Engineer: The target is the bacterial UPF0102 protein GH141_04730.

Target sequence: MNRKSLGRRGEEIAQRFLKKQGYRILARNFHTRWGELDIVAQDGAEVVFVEVKTRTSSDFVRPEEAVNFKKQDHLRKAAEIWLAKNYSLEPPPCRFDVVAVIIKKDNEPEIEHLRDAFQ

Starting binder: PPSHEERVIATFLAYMYRRGGRGVRPGPSVLRRVQSRLPEVKNARELRELLRELAAQEEDPEIREAIREGIEFVTEVLRQNQ

Analyst: Every structure and binding outcome here is computed, not measured.

Engineer: Hypothetically, would N43->D + Q80->G make this binder worse or better at binding?

Analyst: Worse, by prediction, so the starting design remains our template, the best so far. The swaps put an acid in a binder loop and flexible glycine in helix 4. Neither design docks reliably, so contacts can't explain the loss.

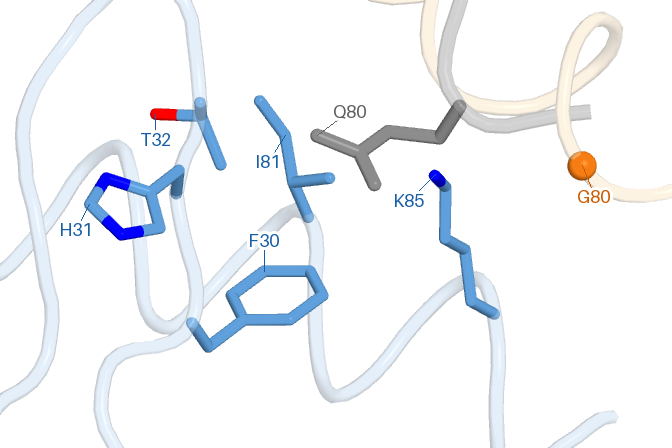
Binder swap Q80->G near target H31, I81 and K85, with the old side chain gray, the new one orange and target residues blue. These views use one predicted model apiece and draw its polar contacts as dashes; the text follows the consensus of the predictions, so the two can differ.

Engineer: I'm tempted to drop F73->Y. Would that mean missing a better binder?

Analyst: No, predicted binding declines. Tyrosine adds a hydroxyl to this helix 4 ring, but the pose is too uncertain to show what it meets.

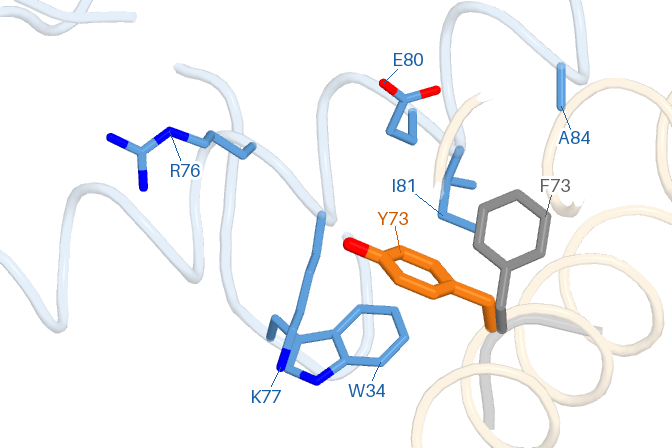
Binder swap F73->Y near target W34, K77 and I81.

Engineer: Would R79->Q tighten or loosen the modelled grip?

Analyst: Loosen it. Helix 4 gives up a positive charge for a shorter, neutral amide, with no dependable contacts to say why that matters.

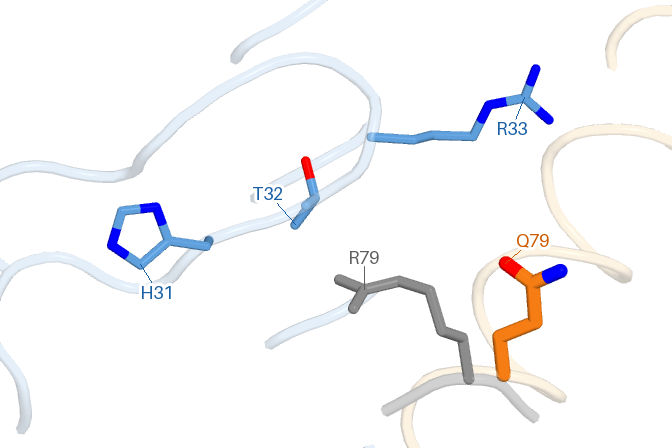
Binder swap R79->Q near target H31, T32 and R33.

Engineer: Tell me whether the F73->V + E76->K variant gains or loses affinity.

Analyst: It loses predicted affinity. Helix 4 trades a ring for a small branched side chain and reverses a charge. Either could be responsible.

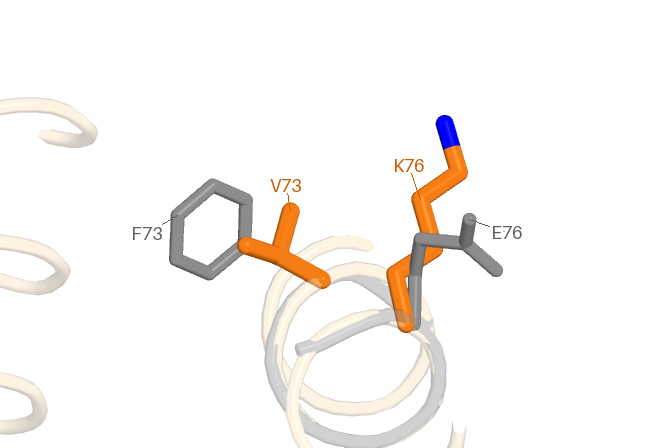
Binder swaps F73->V + E76->K, with the old binder overlaid on the new pose and no target residue close enough to draw.

Engineer: Would F73->R alone make binding worse or better?

Analyst: Worse, as modelled. Docking remains uncertain, but with tyrosine also losing, I infer that this binder position may prefer a nonpolar ring.

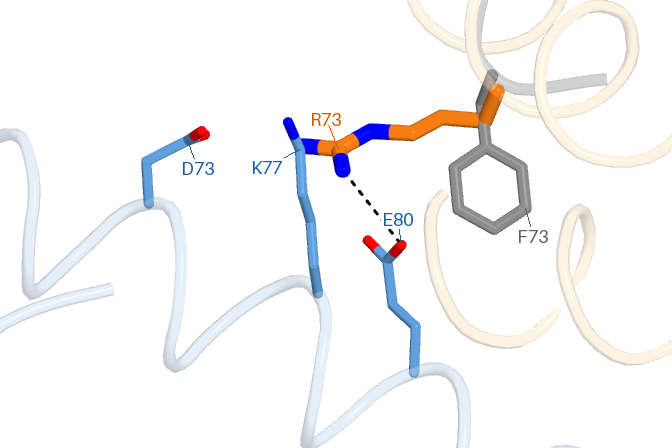
Binder swap F73->R near target D73, K77 and E80, with the old binder overlaid on the new pose.

Engineer: If I skip R18->K + E76->M, do I miss a better binder?

Analyst: No, binding is expected to fall. Lysine keeps the charge in helix 1 with fewer hydrogen-bond donors, while methionine removes an acid from helix 4. Their effects can't be separated.

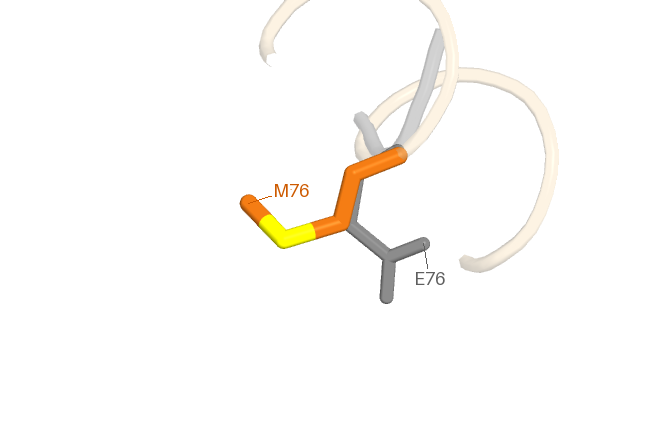
Binder swaps R18->K + E76->M, with the old binder overlaid on the new pose and no target residue close enough to draw.

Engineer: Does R7->L tighten or loosen the predicted hold?

Analyst: Neither, likely, and the template stays. A hydrophobic side chain replaces a positive one in helix 1, and the binder still has no trustworthy placement.

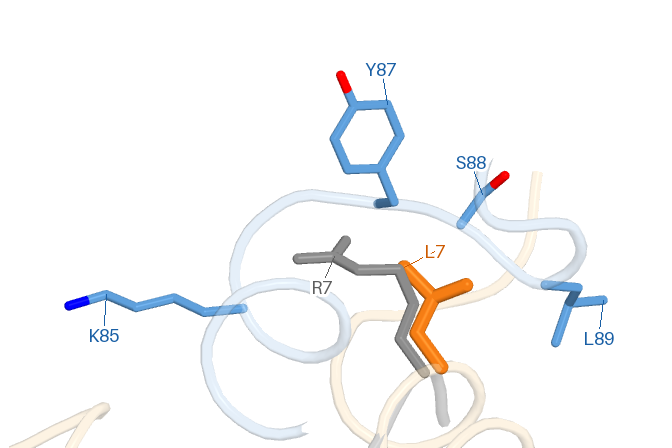
Binder swap R7->L near target K85, S88 and L89.

Engineer: Does R7->D gain or lose affinity?

Analyst: It loses, by prediction. Since leucine is tolerated, the trouble may be aspartate's negative charge or its poor fit in helices. No reliable contacts settle that.

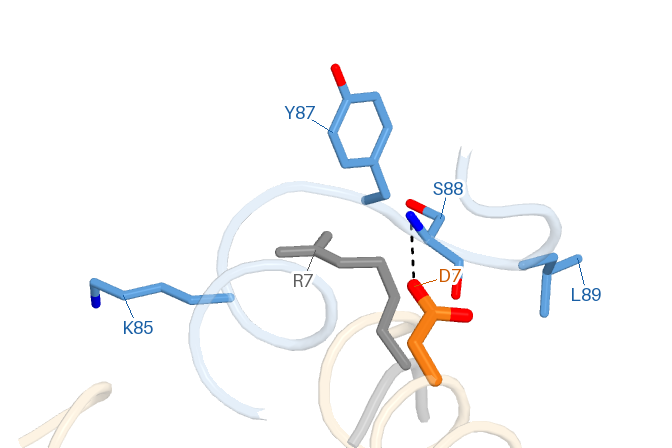
Binder swap R7->D near target K85, S88 and L89.

Engineer: Suppose we take E72->Y + E76->Q. Worse or better?

Analyst: Worse, in the prediction. Helix 4 exchanges two acids for a ring and an amide, but the unresolved pose leaves the cause open.

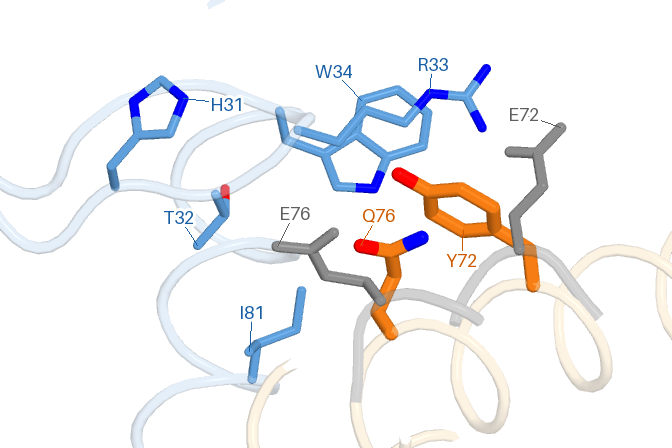
Binder swaps E72->Y + E76->Q near target H31, R33 and W34.

Engineer: Would dropping Q80->R cost me a better binder?

Analyst: No, computed binding weakens. Arginine adds length and positive charge in helix 4, with no credible contacts to explain the decline.

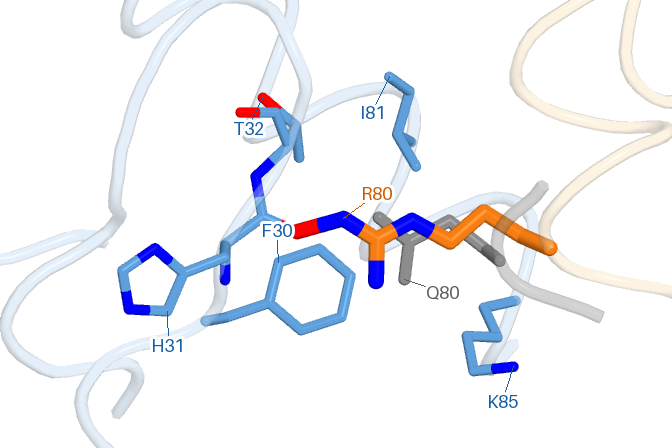
Binder swap Q80->R near target H31, I81 and K85.

Engineer: Would F73->W + R79->Y tighten or loosen the grip?

Analyst: Loosen it, as modelled. Extra aromatic bulk on helix 4 brings no convincing pose, and neither swap can be singled out.

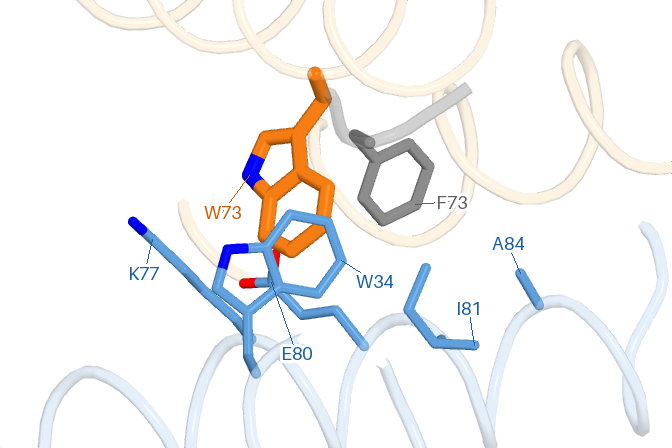
Binder swap F73->W near target W34, K77 and I81.

Engineer: Tell me whether E72->R + F73->T gains or loses affinity.

Analyst: It loses predicted affinity, so the starting design is still the template. Helix 4 has a charge reversed and a ring replaced by a small polar group. The docking is too doubtful to apportion blame.

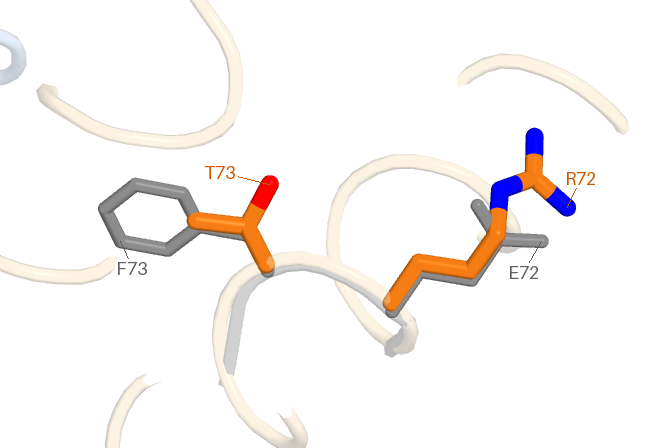
Binder swaps E72->R + F73->T, with the old binder overlaid on the new pose and no target residue close enough to draw.

Engineer: Hypothetically, would N81->L make binding worse or better?

Analyst: Better, by prediction, and this becomes the template. With asparagine near the end of helix 4, the binder has no settled placement. With leucine it docks, that side chain resting against target A84 and K85. Leucine favors helices and plausibly suits alanine's methyl group and lysine's hydrocarbon stem better than a polar amide does.

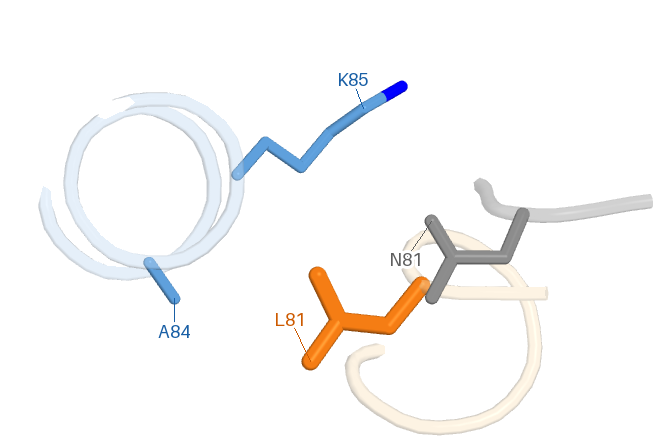
Binder swap N81->L near target A84 and K85.

Engineer: I'm tempted to drop E69->D. Would I miss a better binder?

Analyst: Yes, keep it; predicted binding improves, and it joins N81->L in the template. The old glutamate in helix 4 lies close to target D73, a like charge. Aspartate does too, but also forms a salt bridge with target K77. The shorter side chain probably positions the same charge better.

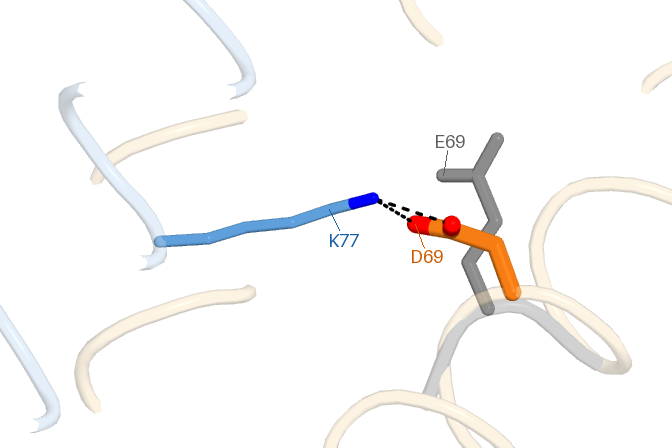
Binder swap E69->D near target K77.

Engineer: Would R22->A + I67->L tighten or loosen the grip?

Analyst: Tighten it greatly, as modelled, and both swaps enter the template. Binder R22, in helix 1, has no lasting target contact, whereas alanine nestles against target Q119. Binder position 67, in helix 4, has no consistent target contact with either side chain. Elsewhere, binder Y15 now leans on target R76 and E80, and binder R18 on target F96.

Removing a long, positive side chain may let helix 1 sit closer, or leucine may adjust the binder's own packing. No variant isolates either swap, so the credit stays with the pair.

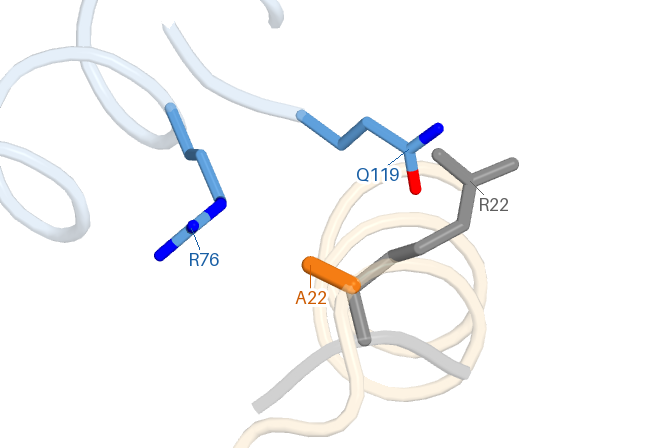
Binder swap R22->A near target R76 and Q119.

Engineer: Does the E72->D variant gain or lose affinity?

Analyst: Neither; predicted affinity is about the same, and the swap isn't kept. Both acids form a salt bridge from helix 4 to target R33. Aspartate also presses against that arginine, and binder V24 picks up contact with target F69, without evident benefit. The charge pairing seems to tolerate either length.

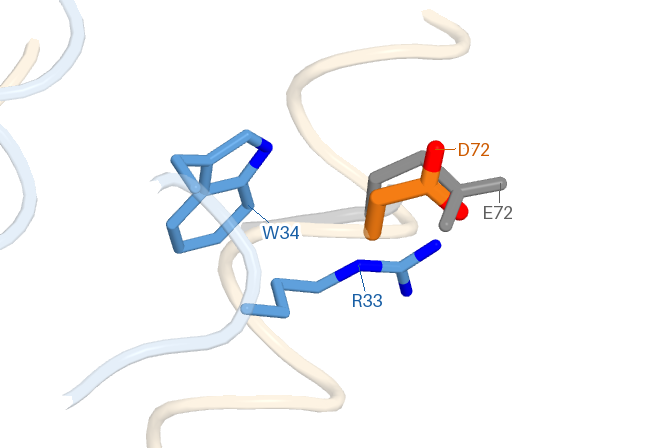
Binder swap E72->D near target R33 and W34.

Engineer: Which design is best overall?

Analyst: The one carrying R22->A + I67->L + E69->D + N81->L. It is predicted to bind far better than the start, with a confidently modelled interface.

Final binder: PPSHEERVIATFLAYMYRRGGAGVRPGPSVLRRVQSRLPEVKNARELRELLRELAAQEEDPEIREALRDGIEFVTEVLRQLQ

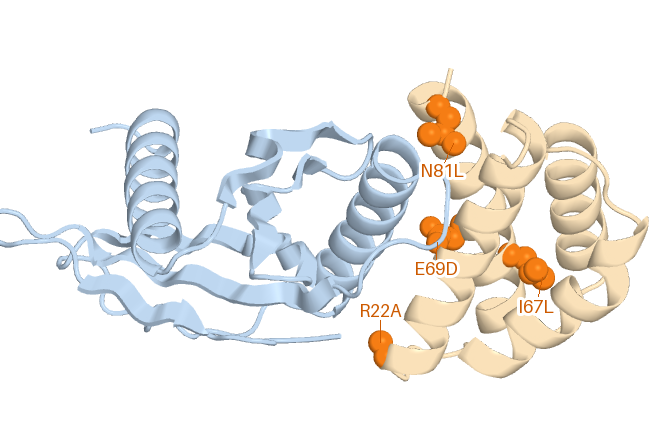
The whole final complex, with the target pale blue, the binder pale orange and side chains that differ from the start as orange spheres.

Engineer: What does this target want from a binder?

Analyst: The predictions favor two helices set against the target helix spanning D73 to K85 and its neighboring strands and loops.

On binder helix 4, they favor nonpolar side chains at the center and end: F73 against target W34, K77 and I81, V77 against target I81, and L81 against target A84 and K85. Acids suit the flanking positive charges, with a short one at binder 69 for target K77 and either length at 72 for target R33. Binder E76 and Q80 hydrogen-bond to the target backbone at R33 and H31 respectively, and Q80 also to target K85.

On binder helix 1, aromatic Y15 lies along the target helix and hydrogen-bonds to its D73. Positive R18 and R19 pair with target E80 and D73 respectively. Binder T11 fits against target E80 and A84, R7 hydrogen-bonds to that alanine's backbone, and small A22 meets target Q119, favored together with binder L67.

The predictions disfavor tyrosine or arginine at binder 73, arginine at 80, glutamine at 79 and aspartate at 7. Every variant replacing binder E76 also loses, though always alongside another swap. These warnings all come from designs with uncertain poses, so the final contacts can only suggest reasons for them.